Nanobody mutations against an Acinetobacter baumannii DUF551 protein

Target, a DUF551 domain-containing protein: MDVDLELKAFIEAMKKNGCPMWMFERDEDGNFEDMTMAHSWYAWQEKAKAQVLPTWISVDDEWPPTDIMVLICWADAPDVTPEQDYMTIDEDLNSVWANYHNDAPSHWMHFHSVPNVSGAANE

Starting binder, a nanobody (VHH): QVQLQESGGGLVEAGGSLRLSCLGSGLVYLLEAVGWFRQAPGKEREFVASIILENGRINYADSVKGRFTISRDNAKNTVYLQMSSLKPEDTAVYYCAGNVLREAVVWGQGTQVTVSS

Modelled complex:
């Protein structure tokens, strides 16, 4: 992951939580001068390293596995929070989305795996 | 292309048993599910049983639960419908159908089952 992008996300999260502006001061090497902020930034980075961010898959490129719950979204409605659904096979043997059969999603992805706490040592 | 062919139909006395076979040919790896349907003269086609080939999930119509069993033999590309405790109202043409990935449902030609009283 891009360290600069993660730093931006971290600062935004800390500002949203009400951290005063002086806590964001950094030294000549770019390190946070406030030790609470420095430790929080280190913890943030370790958590981000443990994550793998999946990408959305277009239904036109690949269908989800049958009867497996997946995340779904609609490319033409980007303001709608992603939801969950599964593709199944009905009594007429048609493939249908179980909940959104009248408003099929455009994209899907697998749910995140559980964070791997030992992942820093893995190649 | 996936093609389905039914066999095993015939005449049987009430209370008897019969096993139908649905043989898949062609690009059978595209089959996601197989189902049995039936149509009696003058009636609409109705669902009988289905199996999802990927995960083994099975469904039955209420009218056949406990009497019919759907099963498969992947090595033979065949799905079976074992019918037991047959009744005259089970008389129909039985069709095998398949959900083919990203395509329309494929139908077999049908096999007649006649249950005499």
């Amino acid at each position: 992951m891009d360290v600069d992008l993660e730093l931006k996300a971290f600062i935004e999260a800390m500002k949203k939580n009400g951290c005063p502006m002086w806590m964001f001061e950094r030294d000549e090497d770019g390190n946070f001068e406030d030790m609470t902020m420095a430790h929080s930034w280190y913890a943030w980075q370790e958590k981000a390293k443990a994550q793998v961010l999946p990408t959305w898959i277009s239904v036109d490129d690949e269908w989800p596995p049958t009867d497996i719950m997946v995340l779904i979204c609609w490319a033409d409605a980007p303001d709608v929070t992603p939801e969950q659904d599964y593709m199944t096979i009905d009594e007429d043997l048609n493939s249908v989305w179980a909940n959104y059969h009248n408003d099929a999603p455009s994209h899907w992805m697998h749910f995140h795996s559980v964070p791997n706490v030992s992942g820093a040592a893995n190649e | 292309q996936v093609q389905l062919q039914e066999s095993g139909g015939g005449l049987v006395e009430a209370g008897g048993s019969l096993r139908l076979s649905c043989l898949g040919s062609g690009l059978v790896y595209l089959l996601e599910a197989v189902g049995w349907f039936r149509q009696a003269p003058g009636k609409e086609r109705e669902f009988v049983a289905s199996i999802i080939l990927e995960n083994g999930r099975i469904n039955y119509a209420d009218s056949v639960k406990g009497r019919f069993t759907i099963s498969r033999d992947n090595a033979k590309n065949t799905v079976y419908l074992q019918m037991s405790s047959l009744k005259p109202e089970d008389t129909a043409v039985y069709y095998c159908a398949g959900n083919v990935l990203r395509e329309a449902v494929v139908w077999g030609q049908g096999t007649q089952v006649t249950v005499s009283s």

The site on the target comprises a loop from Val59 to Asp67 and a stretch from Thr88 to Ser95, whose strands flank the loop residues Glu91 and Asp92. It mixes acidic side chains with hydrophobic ones such as Trp63, Ile89 and Leu93. All structures and binding effects here come from computation, not experiment.

Numbering is sequential along each chain and follows no antibody scheme. Mutations are always in the binder, and each mutant is made from and compared with the baseline, the best design so far.

Mutant 1. In the binder's CDR2, Ile52 packs against target Thr66 and Ile89, Asn55 hydrogen-bonds to target Asp67, and Arg57 forms a salt bridge with Asp67 and a hydrogen bond with target Thr88. What does I52F/N55H/R57N do? Result: The mutant is predicted to bind more weakly, and its position on the target is uncertain. Losing the positive charge beside Asp67 may contribute, but the three effects cannot be separated.

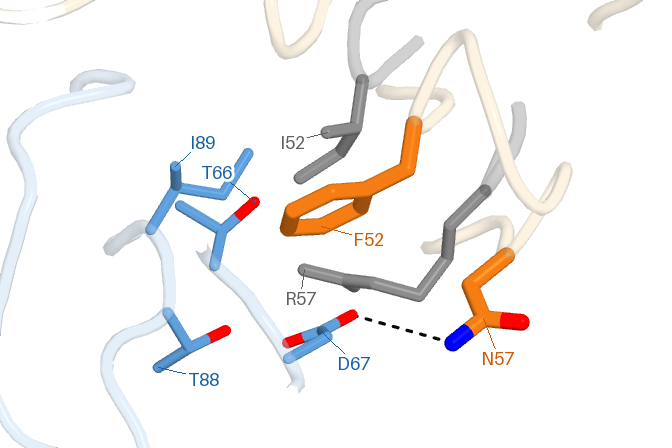
I52F and R57N near target Thr66, Asp67, Thr88 and Ile89, with old side chains gray, new ones orange and target residues blue. Only one of the repeated predictions is pictured each time, with dashes for its possible hydrogen bonds; the text counts only contacts that most of the models share.

Mutant 2. Binder Gly35 (CDR1) and Gly98 (CDR3) only graze target Leu93. Arg102 (CDR3) hydrogen-bonds to the backbone of target Val59 and Asp60 and rests against Trp63. How does G35Y/G98T/R102K fare? Result: Predicted binding is greatly reduced, and no reliable complex emerges. Side chains in place of the glycines may crowd the binder, and lysine may not reproduce arginine's hydrogen bonds.

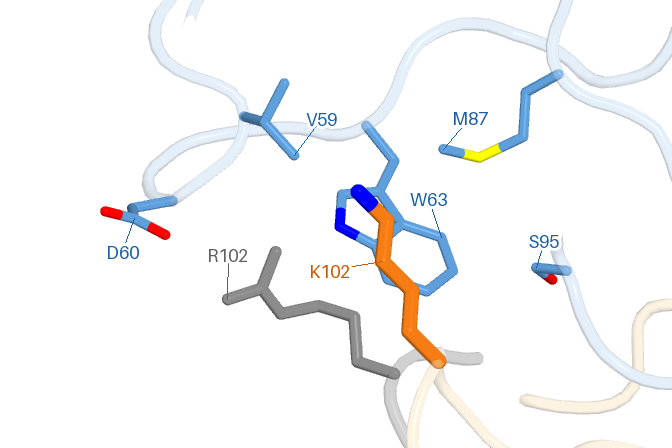
R102K overlaid on the baseline pose, near target Val59, Asp60 and Trp63.

Mutant 3. Binder Asn99, in CDR3, packs against target Ile89 and Leu93 and hydrogen-bonds to Ser95 and the Leu93 backbone. What is the effect of N99F? Result: This single mutation is predicted to be very damaging, leaving no dependable binding mode. Despite the hydrophobic neighbours, the position probably needs a compact polar group, and a phenyl ring can make neither hydrogen bond.

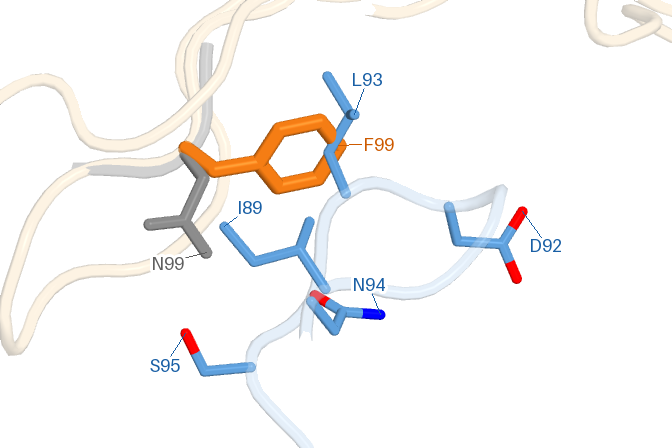
N99F overlaid on the baseline pose, near target Ile89, Leu93 and Ser95.

Mutant 4. Binder Ile52 lies against target Thr66 and Ile89, Arg57 engages target Asp67 and Thr88, and Gly98 skims target Leu93. What follows from I52E/R57L/G98F? Result: The combination is expected to hurt badly, and the binder cannot be placed with confidence. Adding an acid and removing a base plausibly suits this acidic surface poorly, though the bulk at 98 could also be responsible.

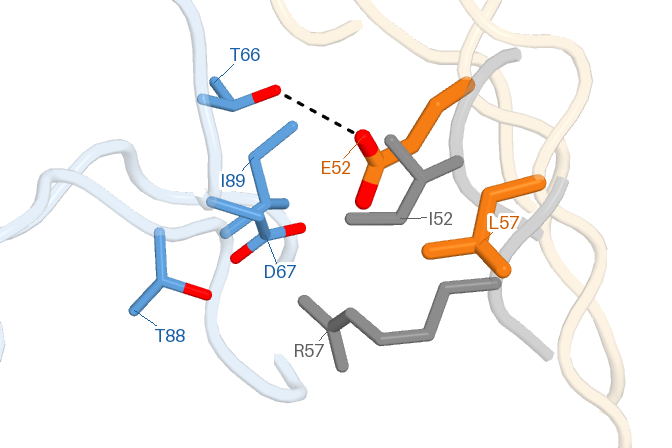
I52E and R57L near target Thr66, Asp67, Thr88 and Ile89.

Mutant 5. Binder Ile52 presents a branched hydrocarbon to target Thr66 and Ile89. How does I52Q alone compare? Result: Predicted binding is reduced, with no well-defined pose. A flexible, polar glutamine is probably a poorer partner for the nonpolar surface of Ile89.

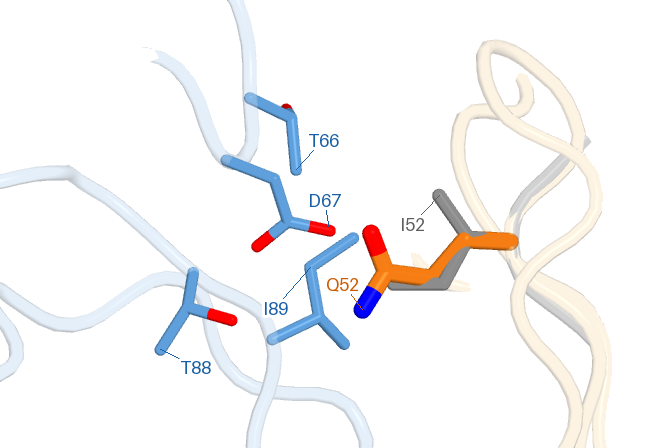
I52Q overlaid on the baseline pose, near target Thr66 and Ile89.

Mutant 6. Binder Arg102 reaches the backbone of target Val59 and Asp60 while lying against Trp63. What happens with R102L? Result: The mutant is predicted to bind more weakly, and its placement is unresolved. Leucine's side chain cannot form hydrogen bonds, and in this setting nothing appears to make up for their loss.

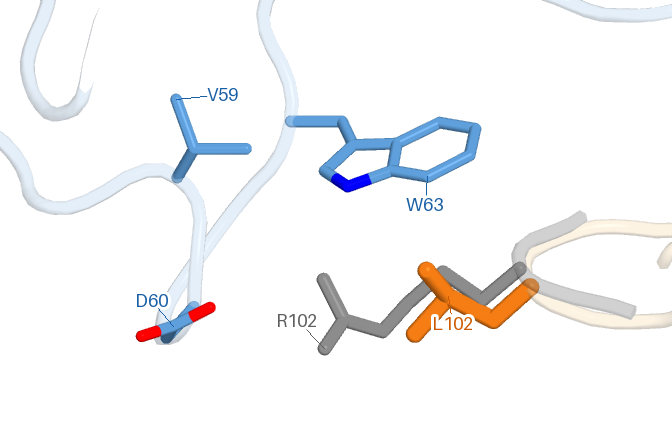
R102L overlaid on the baseline pose, near target Val59, Asp60 and Trp63.

Mutant 7. Binder Ala33 (CDR1) packs against target Ile89, Gly98 is at the edge of target Leu93, and Asn99 hydrogen-bonds to that leucine's backbone and to target Ser95. What does A33Y/G98S/N99T bring? Result: Predicted binding falls sharply, without a trustworthy model of the complex. Tyrosine may not fit alanine's space, and threonine may be too short to replace asparagine's bonds.

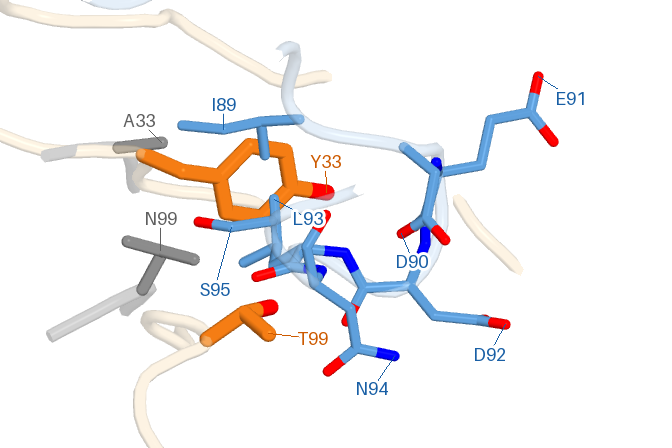
N99T and A33Y overlaid on the baseline pose, near target Ile89, Leu93 and Ser95.

Mutant 8. In the binder's CDR1, Glu32 hydrogen-bonds to target Thr66 and Val34 scarcely meets target Leu93. Arg102 contacts target Val59, Asp60 and Trp63. How does E32V/V34Y/R102D fare? Result: Predicted binding is essentially unchanged, and the baseline stays. Val32 packs against Thr66, Tyr34 remains marginal, and Asp102 both packs against Trp63 and hydrogen-bonds to it. These contacts may offset the lost ones, so a positive charge at 102 seems dispensable in this combination.

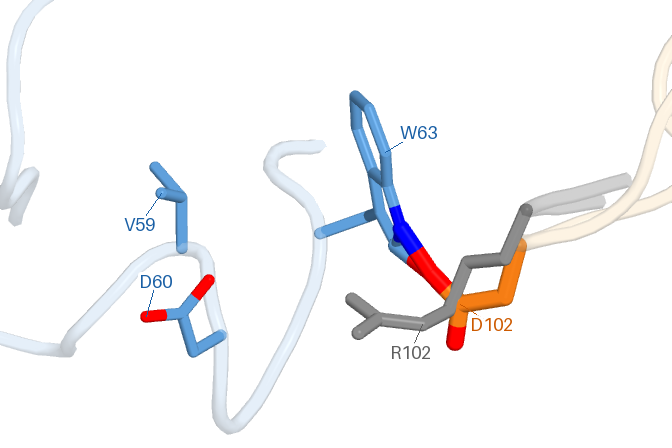
R102D near target Val59, Asp60 and Trp63.

Mutant 9. Binder Arg57 pairs with target Asp67 and Thr88. In CDR3, Ala97 brushes target Leu93 and Leu101 packs against target Trp63. What comes of R57S/A97N/L101A? Result: The set is predicted to be highly damaging, and no convincing pose is found. Serine cannot keep the salt bridge and alanine offers Trp63 less surface, either of which could matter, as could the change at 97.

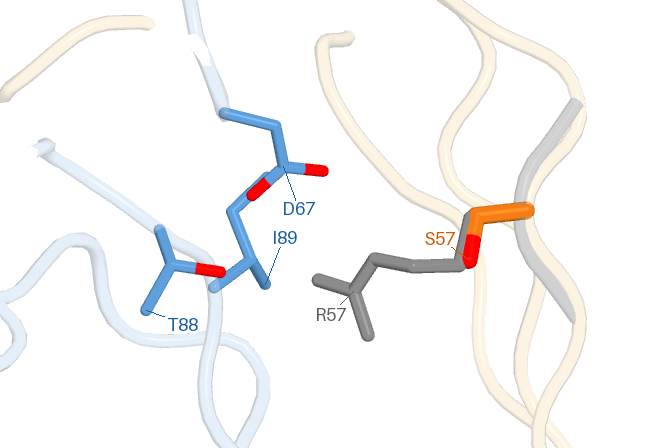
R57S overlaid on the baseline pose, near target Asp67, Thr88 and Ile89.

Mutant 10. Binder Ser50, in CDR2, makes only glancing contact with target Leu93. What does S50M do? Result: Predicted binding is improved, and this mutant becomes the baseline. Met50 packs against target Asp90, Glu91 and Leu93, so its long, flexible side chain probably fills space that serine leaves empty. Binder Arg57 also gains a hydrogen bond to the target Ile89 backbone, while binder Glu32 loses its bond to target Thr66 and Ile52 its packing there.

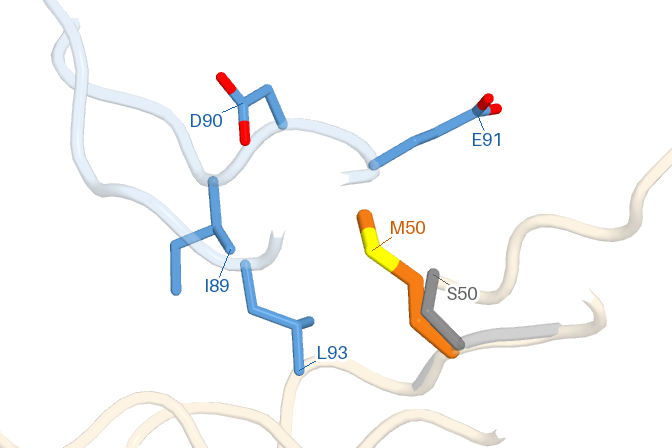
S50M near target Ile89, Asp90, Glu91 and Leu93.

Mutant 11. With Met50 in place, binder Arg102 hydrogen-bonds to the backbone of target Asp60 and packs against Trp63. What is the effect of R102L in this background? Result: It is expected to hurt. Leu102 keeps the Trp63 contact but gives up the hydrogen bond and gains nothing in exchange, which probably accounts for the drop.

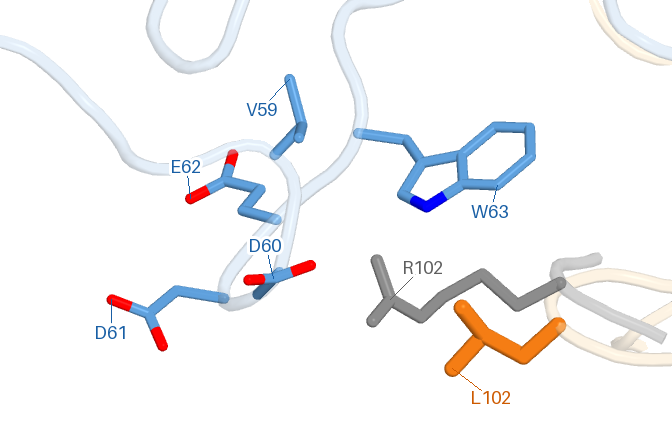
R102L beside the target loop from Val59 to Trp63.

Mutant 12. In the baseline, binder Glu32 barely reaches target Thr66 and Ile89, Leu101 only grazes target Trp63, and Arg102 contacts target Asp60 and Trp63. How does E32K/L101E/R102L compare? Result: The mutant is predicted to bind much more tightly, and all three mutations join Met50 in the baseline. Lys32 and Glu101 pack against Trp63, Glu101 hydrogen-bonds to its backbone, and Leu102 spreads across target Asp61, Glu62 and Trp63. Binder Ile52 and Glu54 gain packing against Thr66, while Asn99 loses its packing against target Leu93. Since R102L alone is unfavorable, the gain appears to depend on one or both of its companions, perhaps through a better fit around Trp63.

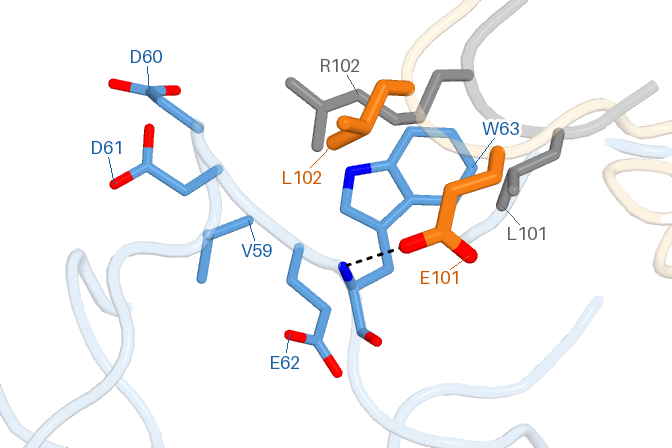
R102L and L101E beside the target loop from Val59 to Trp63.

Mutant 13. Binder Gly35 skims target Leu93, Ile52 packs against target Thr66 and Ile89, and Asn99 contacts Ile89 and hydrogen-bonds to target Ser95 and the Leu93 backbone. What happens with G35L/I52Y/N99T? Result: Much weaker binding is predicted, with no settled pose. Crowding at 35 or 52 and disrupted hydrogen bonds at 99 are all plausible causes.

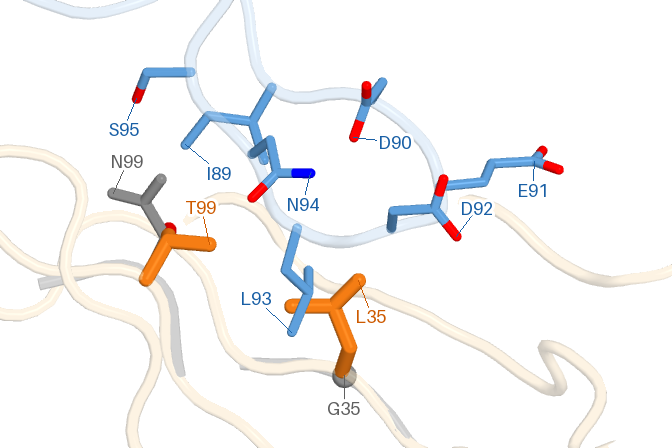
N99T and G35L overlaid on the baseline pose, near target Ile89, Leu93 and Ser95.

Mutant 14. Binder Lys32 lies against target Trp63, which Val100 (CDR3) only brushes. Glu54 (CDR2) packs against target Thr66 and hydrogen-bonds to its side chain and backbone. What does K32M/E54F/V100F do? Result: Predicted binding is greatly reduced. Met32 leaves Trp63 and barely meets target Thr66 and Ile89, Phe54 keeps only the packing, and Phe100 finds no steady contact. Binder Glu101 also loses Trp63 and Leu102 loses target Asp61. New packing by binder Asn99 against Leu93 and Glu103 against Trp63 apparently cannot repay the lost contacts.

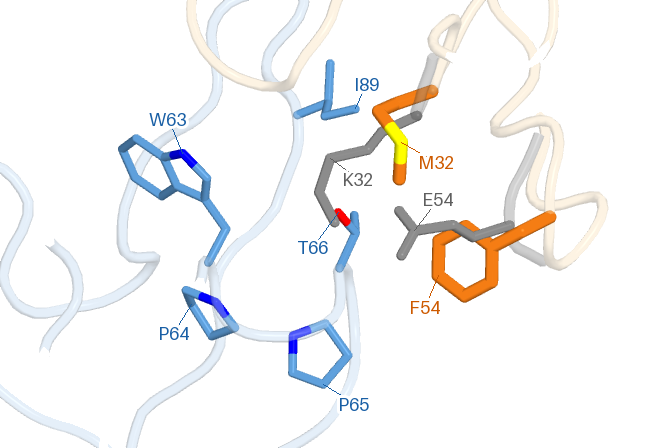
E54F and K32M near target Trp63, Thr66 and Ile89.

Mutant 15. Binder Ile52 contacts target Thr66 and Ile89, Glu54 hydrogen-bonds to Thr66, and Leu102 covers target Asp61, Glu62 and Trp63. How does I52E/E54Q/L102F fare? Result: The trio is expected to hurt severely, and the modelled complex is unreliable. A charge against Ile89 is one suspect, consistent with the cost of polar Gln52 in mutant 5, but the other mutations may share the blame.

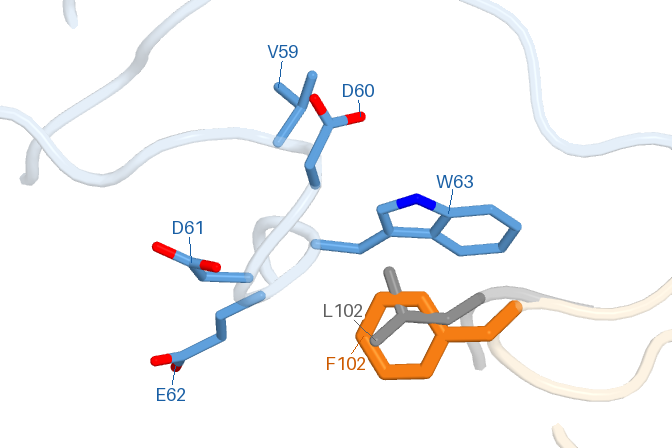
L102F beside the target loop from Val59 to Trp63.

Mutant 16. Binder Met50 now packs against target Ile89, Asp90 and Leu93, while Glu54 hydrogen-bonds to target Thr66 and Asn55 to target Asp67. What follows from M50E/E54S/N55T? Result: The mutant is predicted to bind far more weakly. Glu50 retains only Leu93, and Ser54 and Thr55 hardly reach their partners, although binder Asn99 regains packing against Leu93. Lost hydrogen bonds and a negative charge near target Asp90 and Glu91 probably contribute.

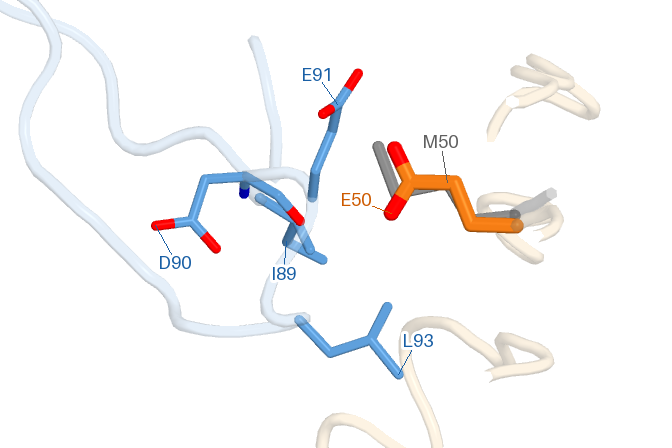
M50E near target Ile89, Asp90, Glu91 and Leu93.

Mutant 17. Binder Asn99 packs against target Ile89 and hydrogen-bonds to Ser95 and the Leu93 backbone. What is the effect of N99W? Result: The mutation is predicted to be very damaging, and no pose can be assigned confidently. As with phenylalanine, a large ring probably neither fits here nor reproduces the amide's hydrogen bonds.

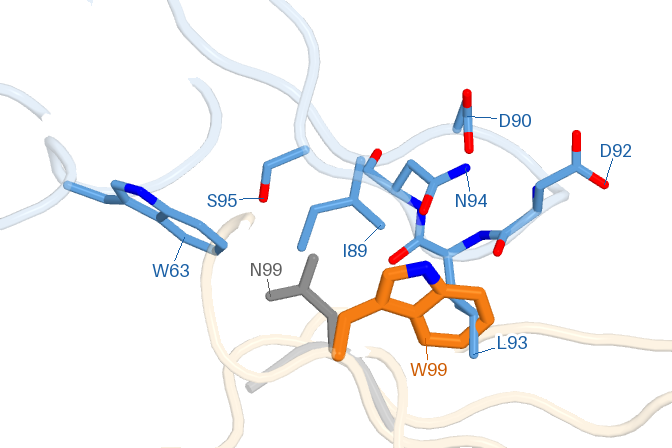
N99W overlaid on the baseline pose, near target Ile89, Leu93 and Ser95.

The best design overall is mutant 12, carrying E32K/S50M/L101E/R102L. It is predicted to bind much more tightly than the starting nanobody, although its interface is modelled with only moderate confidence.

Final sequence: QVQLQESGGGLVEAGGSLRLSCLGSGLVYLLKAVGWFRQAPGKEREFVAMIILENGRINYADSVKGRFTISRDNAKNTVYLQMSSLKPEDTAVYYCAGNVELEAVVWGQGTQVTVSS

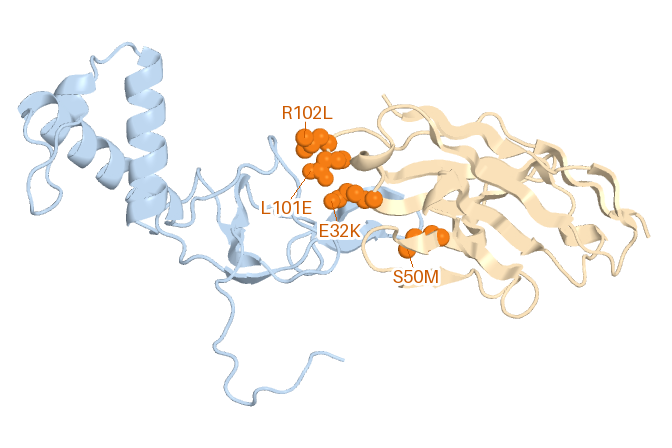
The final complex, with the target pale blue, the binder pale orange and side chains that differ from the start as orange spheres.

Around target Ile89 and Leu93, the predictions favor close nonpolar packing: a long, flexible methionine at binder position 50 and a branched isoleucine at 52, alongside Ala33, Phe37 and Val105, with Phe47 against target Glu91. They also favor a compact amide, Asn99, bonded to target Ser95 and the Leu93 backbone. The choices at 50, 52 and 99 are each supported by single mutations.

At target Thr66 and Asp67, the predictions favor hydrogen-bonding side chains with enough reach, binder Glu54 and Asn55, together with the positive charge of Arg57, though these are only tested in combinations. Around target Trp63, they favor binder Lys32, Glu101 and Leu102 as a set.

The changes to avoid, by these predictions, are large aromatic rings at 99, a polar side chain at 52, and Leu102 without its companions. More tentatively, since the evidence comes from combined mutations, it seems best to avoid an acid at 50, the loss of Arg57, and larger residues in place of Gly35 or Gly98.